# Nanobody design against a cell wall hydrolase SleB domain-containing protein

Target sequence: MLIQGAILCLAMNIYHEARGEPVKGQIAVGTVTMNRANWDVKEICPVVYAPKQFSWTSLHKHPHRHPPQHDKSWQRAQRLAQWIVEGKLADVTKGATFFHAHSARPAWRHAFQRTVVIGNHVFYASR

Starting nanobody, numbered sequentially along the chain: QVQLQESGGGLVQAGSSLRLACAATGSTFNINAMGWYRQAPGKQRGMVAIITYTGNTGYADSVKGRFTISRDNAKNTVYLQMNSLKPEDTATYYCHAEDVLGSIRSSPEYNYWGQGTQVTVSS

The predicted pose of the binder on its target:
């Protein structure tokens, strides 16, 4: 029960942040989330829903409501989230804990080391 | 609706030090990133220093080793200690705050700017 709830929180973040990205980019967002949670299952939901951490959670009227089960992107997000939590997928981000869309220029990027670009996202880790 | 109040600018001789301060008010959450940008006449505004809520810092190459950024999270206040000032450091210095850390799909709505404080370094 606890691990299934955590998998769903991770899948929600993948879905909202990366559902239009290539699969590698969706894995990358999921892995960033796990890196912030320090790979502790208990911390996944708090990390995803913490204020101001992922803007989609503030912009949506019902941020805890799951997409429809027939949504292909939602199905994929859940599958990827399961594999990530189980440790079956490599960290393609080189330990990243932050990312932004290529079109964004957040000031915090100057305080971190850029690691990789995957799809439309730029990934960053601590120096 | 974050408001930024700058202080500490002025006119100094080359080799002197100044300390800028900027207090952020109006947010119910911790300000995730704060920092300083500067703009000299005829130049584009450029990053000087940035510090995150957790203490990660970034500096422009031209100020590394001379400037130190710090913050007091309890007061949402950022400081810029500027040592060994040069005439090239002459600019309007703007406080900047970014209310969101993590993923950002669109950045403009979460950025706040101060009015600017003048730093003038005479030779």
């Amino acid at each position: 029960m606890l691990i299934q709830g955590a998998i769903l929180c991770l899948a929600m973040n993948i879905y909202h942040e990366a559902r239009g990205e290539p699969v590698k980019g969706q894995i990358a967002v999921g892995t960033v989330t796990m890196n912030r949670a320090n790979w502790d299952v208990k911390e996944i939901c708090p990390v995803v829903y913490a204020p101001k951490q992922f803007s989609w959670t503030s912009l949506h009227k019902h941020p805890h409501r799951h997409p429809p089960q027939h949504d292909k992107s939602w199905q994929r997000a859940q599958r990827l989230a399961q594999w990530i939590v189980e440790g079956k997928l490599a960290d393609v981000t080189k330990g990243a804990t932050f990312f932004h869309a290529h079109s964004a220029r957040p000031a915090w990027r100057h305080a971190f080391q850029r690691t990789v670009v995957i799809g439309n996202h730029v990934f960053y880790a601590s120096r | 609706q974050v408001q930024l109040q700058e202080s500490g600018g002025g006119l100094v001789q080359a080799g002197s030090s100044l300390r800028l301060a900027c207090a952020a008010t109006g947010s119910t959450f911790n300000i995730n990133a704060m920092g300083w940008y500067r703009q000299a006449p005829g130049k584009q505004r450029g990053m000087v220093a940035i510090i995150t809520y957790t203490g990660n810092t970034g500096y422009a190459d031209s100020v590394k080793g001379r400037f130190t950024i710090s913050r007091d999270n309890a007061k949402n206040t950022v400081y810029l200690q500027m040592n060994s000032l040069k005439p090239e450091d002459t600019a309007t210095y703007y406080c900047h705050a970014e209310d969101v850390l993590g993923s950002i799909r669109s950045s403009p709505e979460y950025n706040y700017w101060g009015q600017g404080t003048q730093v003038t370094v005479s030779s």

All structures and outcomes here are computed predictions that no experiment has verified.

## CDR2 and the flanking loops

Our calculations indicate that N56Y, G102D and Y110L together disfavor complex formation relative to the starting design, which serves as the baseline (the best design so far). In the baseline, binder N56 in CDR2 rests against target F112. In CDR3, G102 grazes target Q53, F99 and W108, and Y110 grazes target L59. The variant cannot be placed reliably on the target, and no single substitution can be blamed.

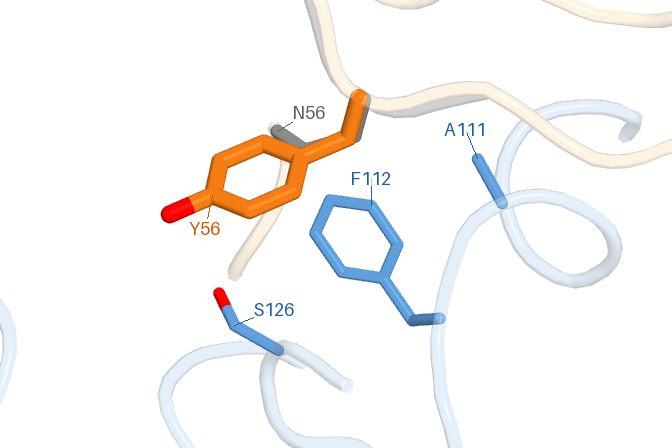
N56Y laid onto the earlier pose near target A111, F112 and S126, with the old side chain gray, the new one orange and target residues blue. Here and below, any dashes link polar atoms that lie close in one sampled model; the description keeps to bonds found in a majority of the models.

With F29L and Y110Q, the binder is predicted to hold the target less firmly. Binder F29 in CDR1 lies against target P51 and K52, whereas the smaller leucine only brushes K52, and Q110 finds no lasting partner. Binder R71 also comes near target K52, a potentially repulsive pairing of positive charges. The baseline stays.

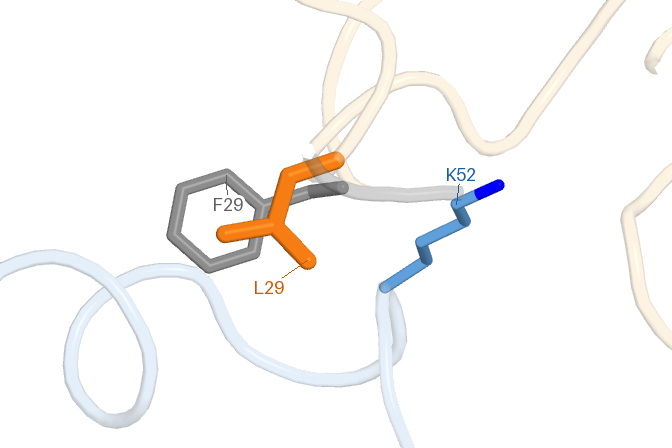
F29L beside target K52, with the old binder laid onto the new pose.

For N56P, S103T and Y110F, the predicted call is reduced binding. Binder P56 still meets target F112, while F110 has no stable contact. In CDR3, S103 hydrogen-bonds to target E17 and leans on F99; T103 instead lies against target H100 and bonds to W108 and the A101 backbone. The pose shifts, adding contacts to target S55 and R105 but separating binder T52 from target F112 and breaking the bond from binder E98 to the target W108 backbone. The losses may outweigh the gains, and the set is dropped.

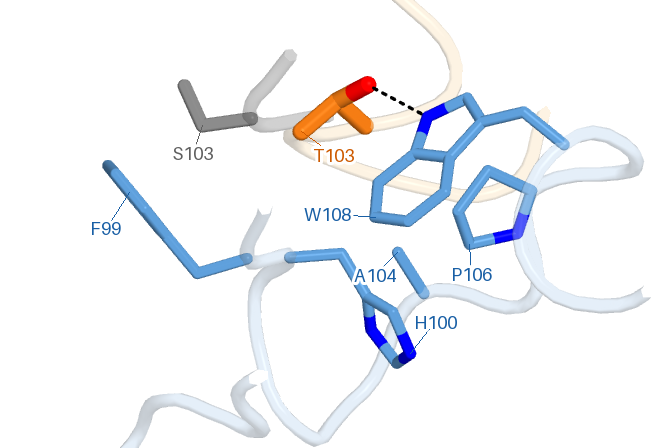
S103T near target F99, H100, P106 and W108, with the old binder laid onto the new pose.

Bearing A33L and N56D, the binder is expected to bind much less strongly, and the model finds no dependable pose. Binder A33 in CDR1 sits against target W108, where leucine may not fit. Aspartate also puts a charge where N56 meets the nonpolar ring of target F112. Either could contribute, and neither is kept.

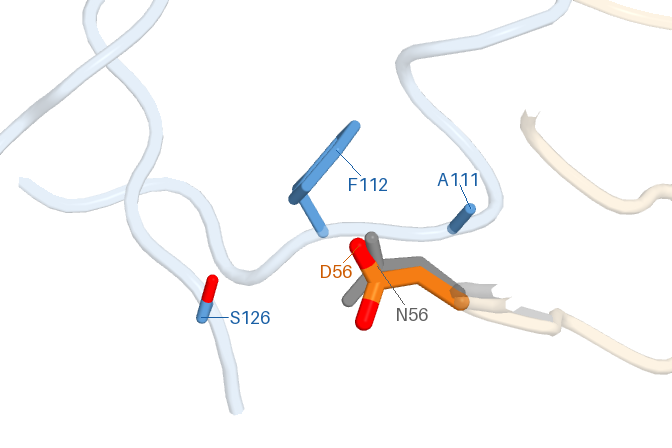
N56D laid onto the earlier pose near target A111, F112 and S126.

The calculations indicate that N56E, G102L and S103R disfavor the complex. Binder E56 keeps the contact with target F112, but L102 makes no consistent contact. Binder R103 extends along target F99, H100 and W108 and bonds to the F99 backbone, giving up the serine's hydrogen bond to target E17. That trade may be costly, although the combination hides each substitution's share. The baseline is unchanged.

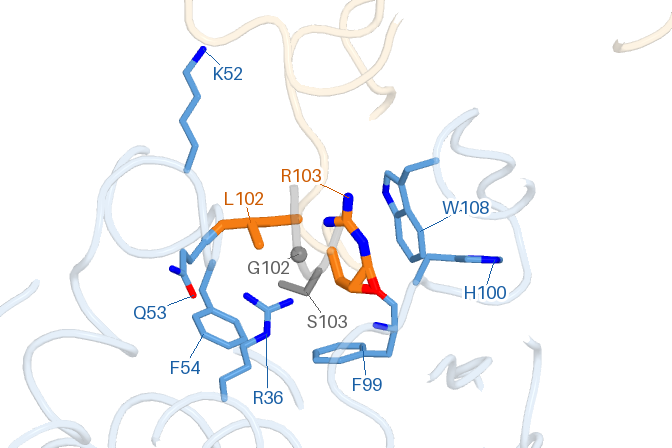
S103R and G102L near target R36, Q53, F54, F99, H100 and W108.

With N56L alone, the modelled binder holds the target far less firmly and has no well-defined pose. Leucine might seem a natural partner for target F112, but it lacks asparagine's polar amide and has different backbone preferences. The contacts do not reveal which difference matters. N56 stays.

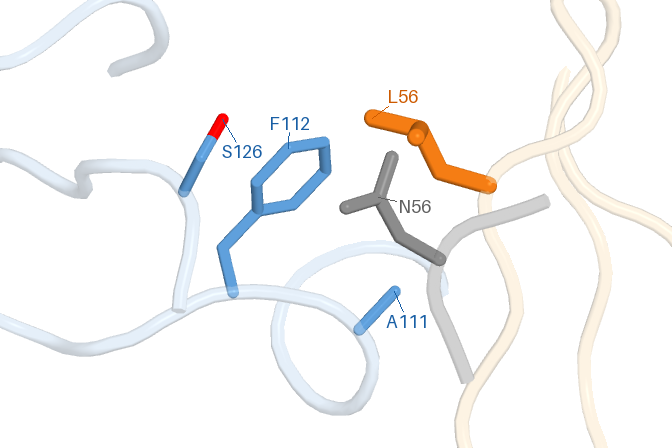
N56L near target A111, F112 and S126.

T52S, N56S and R105P draw a prediction of sharply reduced binding, with no trustworthy pose. Binder T52 and N56 both touch target F112, and serines offer that ring less surface. In CDR3, proline restricts the backbone where R105 skims target H16 to A18, A101, S103 and A104. These possible costs cannot be separated, and the variant is set aside.

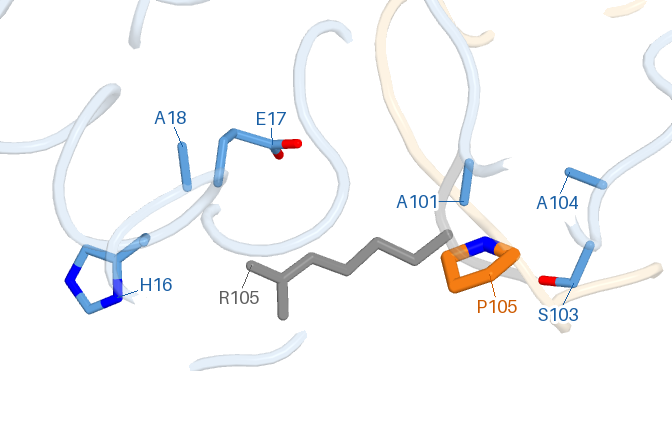
R105P near target H16, E17, A18, A101, S103 and A104.

## Around target W108 and the CDR3 loop

Carrying E98I, the binder is predicted to bind much less strongly, and its placement becomes uncertain. Binder E98, at the base of CDR3, lies against target P106 and A107 and hydrogen-bonds to the backbone of A107 and W108. A carboxylate suits the exposed backbone NH groups typical of a helix's first turn. Isoleucine cannot accept such bonds, which probably explains the loss, so E98 remains.

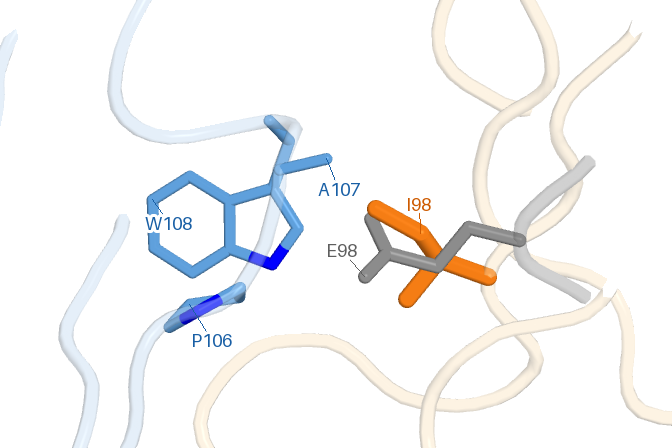
E98I near target P106, A107 and W108.

Our calculations indicate that R105N is roughly neutral toward complex formation. Binder R105 makes only glancing contacts around target E17 and A101, and asparagine makes no persistent ones. This side chain appears to contribute little, and the baseline keeps its arginine.

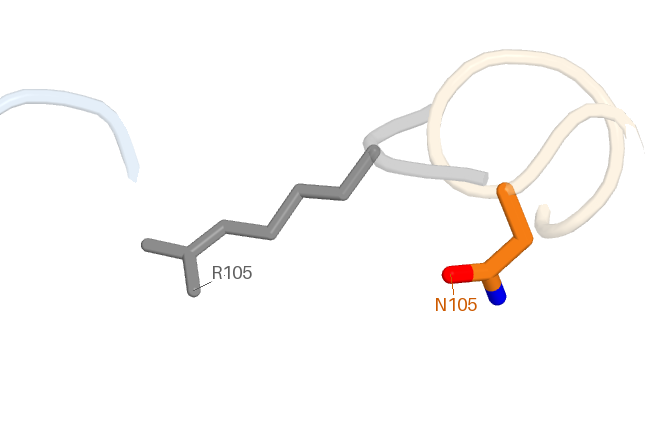
R105N, with the old binder laid onto the new pose and no target residue close enough to draw.

With A33Y, the binder is expected to hold the target far less firmly, and no convincing pose emerges. The methyl group of binder A33 already reaches target W108, so a tyrosine ring probably has no room. The earlier variant containing A33L fits the same reading. Alanine is retained.

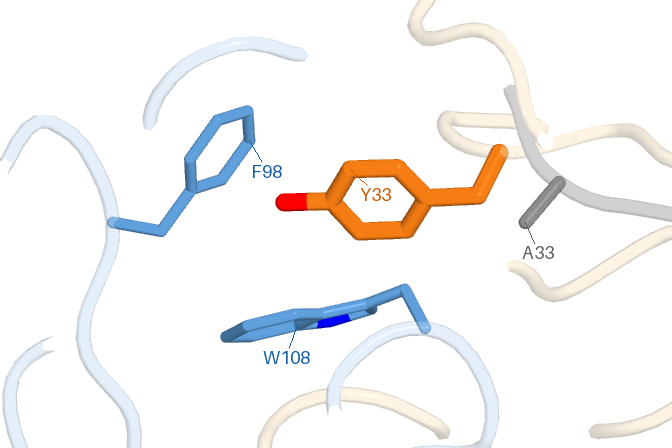
A33Y near target F98 and W108.

## CDR1 and the target's P51 to F54 loop

For F29L, I50V and D99T, the predicted call is enhanced binding, and this variant becomes the baseline. Binder L29 loses the phenylalanine's hold on target P51 and K52. In CDR3, T99 gives up the aspartate's salt bridge to target K52 and only skims K52 and Q53. In CDR2, V50 touches target W108 and A111 as well as the A107 and H110 that isoleucine reached.

The pose also shifts, letting binder N30 hydrogen-bond to the target P51 backbone and binder N32 to target R36 and Q53. These CDR1 bonds may more than repay the lost salt bridge, but no one substitution can take the credit.

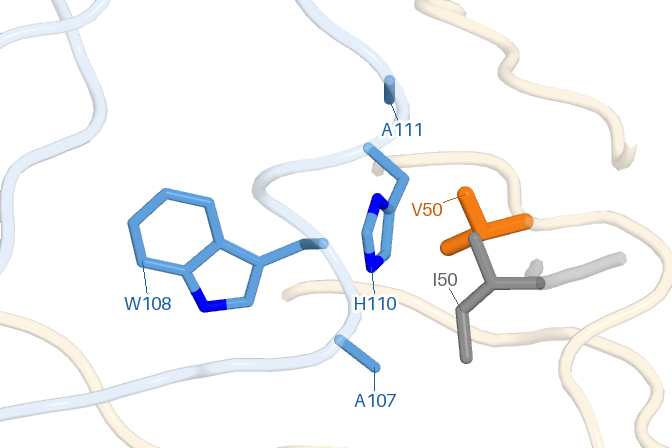
I50V near target A107, W108, H110 and A111.

Bearing N30K and L101I, the binder is predicted to bind more strongly, and both substitutions enter the baseline. Binder N30 lay against target A50 and P51; K30 instead lies along target Q53 and bonds to it through its own backbone, despite approaching the like charge of target R36. In CDR3, I101 keeps the leucine's contacts with target R36, F54, F98 and W108 and its backbone bond to Q53, but leaves F99. Binder L29 now reaches target P51 and K52, and the binder T99 backbone bonds to target Q53. A closer fit along this target loop is a plausible explanation.

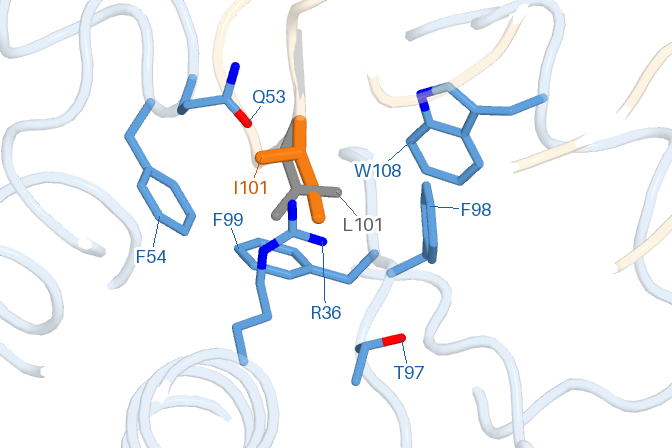
L101I near target R36, Q53, F54, F98, F99 and W108.

## The CDR3 tip and CDR2

The calculations indicate that the reversal I101L disfavors complex formation, so I101 stays. Leucine keeps the backbone bond to target Q53 and the contacts with R36 and F54, but trades target F98 and W108 for Q53 and F99, while binder V50 picks up W108. Isoleucine, which branches closer to the backbone, may fit this aromatic pocket better. Leucine did reach F98 and W108 in the previous baseline, however, so contacts alone do not explain the preference.

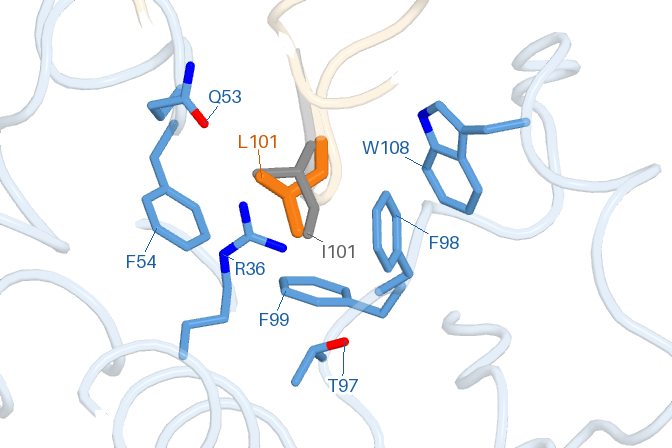
I101L near target R36, Q53, F54, F98, F99 and W108.

With G58A and G102S, the binder is predicted to hold the target much less firmly. In CDR2, A58 presses on target H110 and A111, which glycine only grazed, but binder V50 loses both. Binder S102 exchanges glycine's backbone bond to target F99 for bonds to target E17 and the Q53 backbone, and lies against F54 and F99. Binder N56 gains target S126, while T52 leaves target F98. The added side chains may displace their neighbors, and neither is kept.

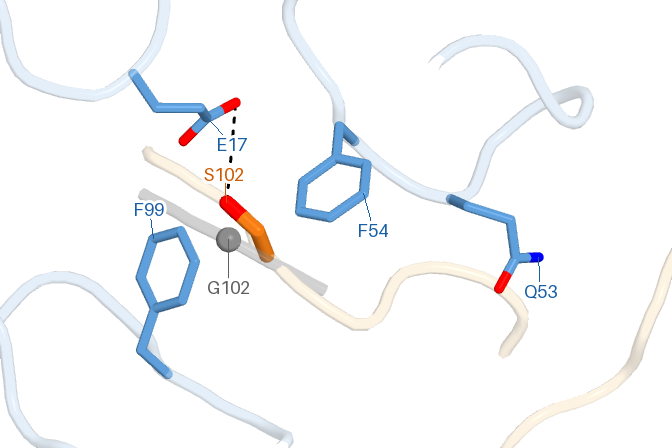
G102S near target E17, Q53, F54 and F99.

N56V with I101Q is predicted to reduce binding greatly. Binder V56 keeps target A111 and F112 and adds R127. Binder Q101 hydrogen-bonds to target R36 and the backbones of T97 and F99, but no longer touches W108. Amid other rearrangements, binder V50, T52 and Y53 lose target A111, F98 and R36, respectively. A polar amide may suit the aromatic pocket poorly, though N56V could also be responsible. The baseline stands.

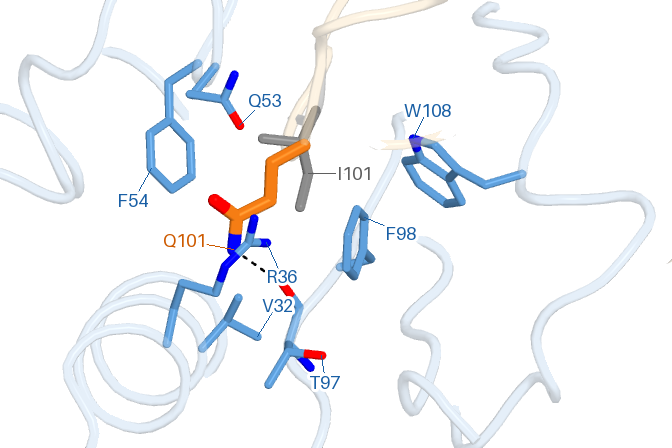
I101Q near target R36, Q53, F54, T97, F98 and W108.

Carrying G102S alone, the binder is expected to bind far less strongly, so glycine stays. Serine again bonds to target E17 and Q53 at the expense of the backbone bond to target F99. Binder S103 gains a backbone bond to target A101, but binder K30, T52 and Y53 lose target Q53, F98 and R36, respectively. Glycine probably allows a loop shape that a side chain disturbs, at a cost the new hydrogen bonds do not offset.

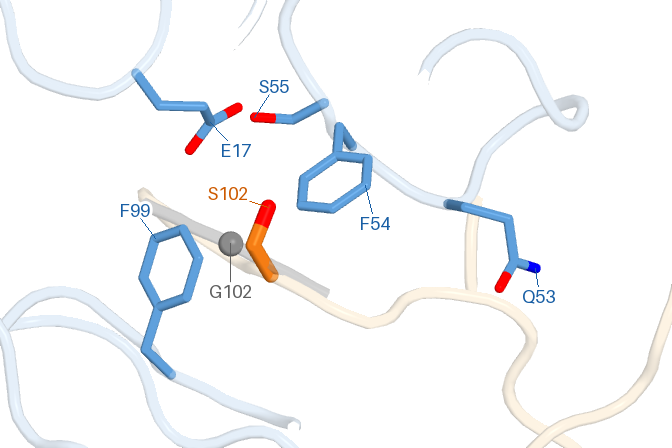
G102S near target E17, Q53, F54, S55 and F99.

Our calculations indicate that T57V and G102L strongly disfavor the complex. In CDR2, V57 remains peripheral, brushing target R127 as well as H110 and A111. Binder L102 settles against target F98 and W108 but forfeits the backbone bond to F99. The pose moves, bringing binder I101 onto target K52 and pulling binder L29 off target P51 and K52. This fits a need for glycine at 102, although the effect of T57V is not isolated. Both are discarded.

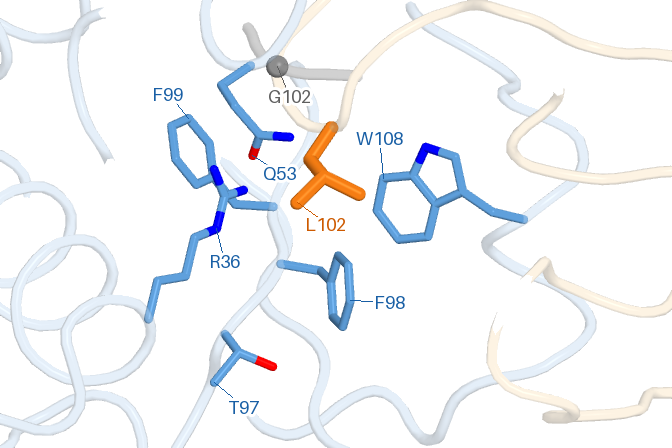
G102L near target R36, Q53, F98, F99 and W108, with the old binder laid onto the new pose.

With V50I, the binder is predicted to hold the target more firmly, and the substitution is kept. In the current baseline, binder V50 reaches only target H110 and A111. The restored isoleucine also covers A107 and W108, probably filling the space against this helix better, and binder G102 gains a backbone bond to target A101. The result suggests that the earlier variant containing I50V improved through its other substitutions.

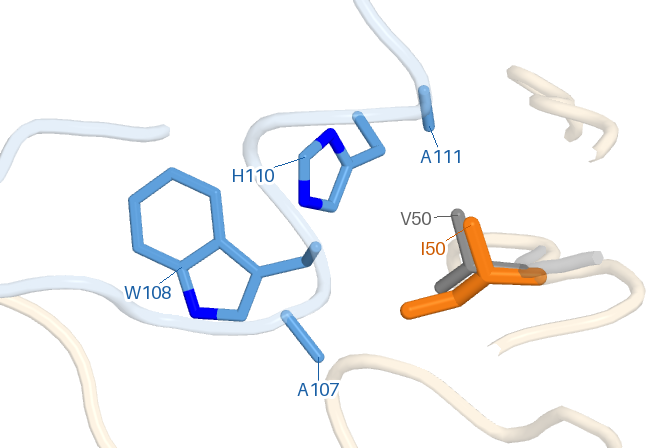
V50I near target A107, W108, H110 and A111.

## The whole interface

The best design differs from the start by F29L, N30K, D99T and L101I. It is predicted to bind far better, with a confidently modelled interface.

Final sequence: QVQLQESGGGLVQAGSSLRLACAATGSTLKINAMGWYRQAPGKQRGMVAIITYTGNTGYADSVKGRFTISRDNAKNTVYLQMNSLKPEDTATYYCHAETVIGSIRSSPEYNYWGQGTQVTVSS

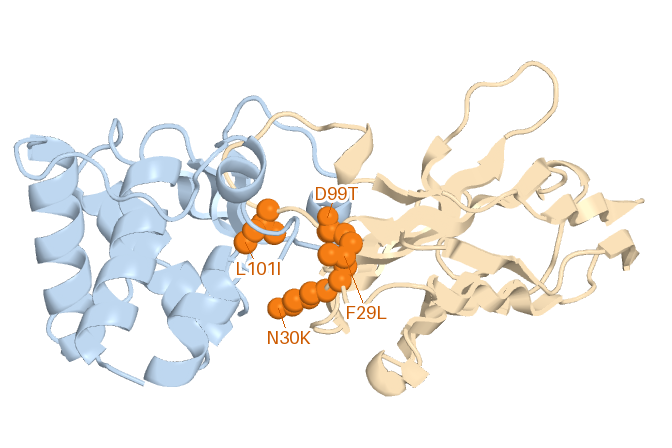
The final complex, with the target pale blue, the binder pale orange and the side chains that differ from the start as orange spheres.

At the target's A107 to F112 stretch, the predictions favor a small side chain at binder position 33, a carboxylate at 98 to bond to the target backbone, and isoleucine over valine at 50. They also favor keeping binder T52 and N56 against target F112. Every variant that changes N56 fares worse, although only leucine is tested alone.

In the pocket lined by target R36, F54, F98 and F99, the predictions favor a nonpolar side chain at binder position 101, with isoleucine ahead of leucine. Next to it, binder G102 pairs with the target backbone, and S103 supplies a small polar group for target E17 and H121. Along the target's P51 to Q53 loop, the favored design uses nonpolar contact from binder L29 and hydrogen bonds from K30, N32 and T99. It needs no salt bridge from position 99, though the substitutions in this region are tested only in combination.

The predictions argue against bulk at binder position 33, a nonpolar residue at 98, leucine at 56 and any of the tested side chains at 102. They also disfavor variants that gain local hydrogen bonds while pulling CDR2 away from target F98 and R36.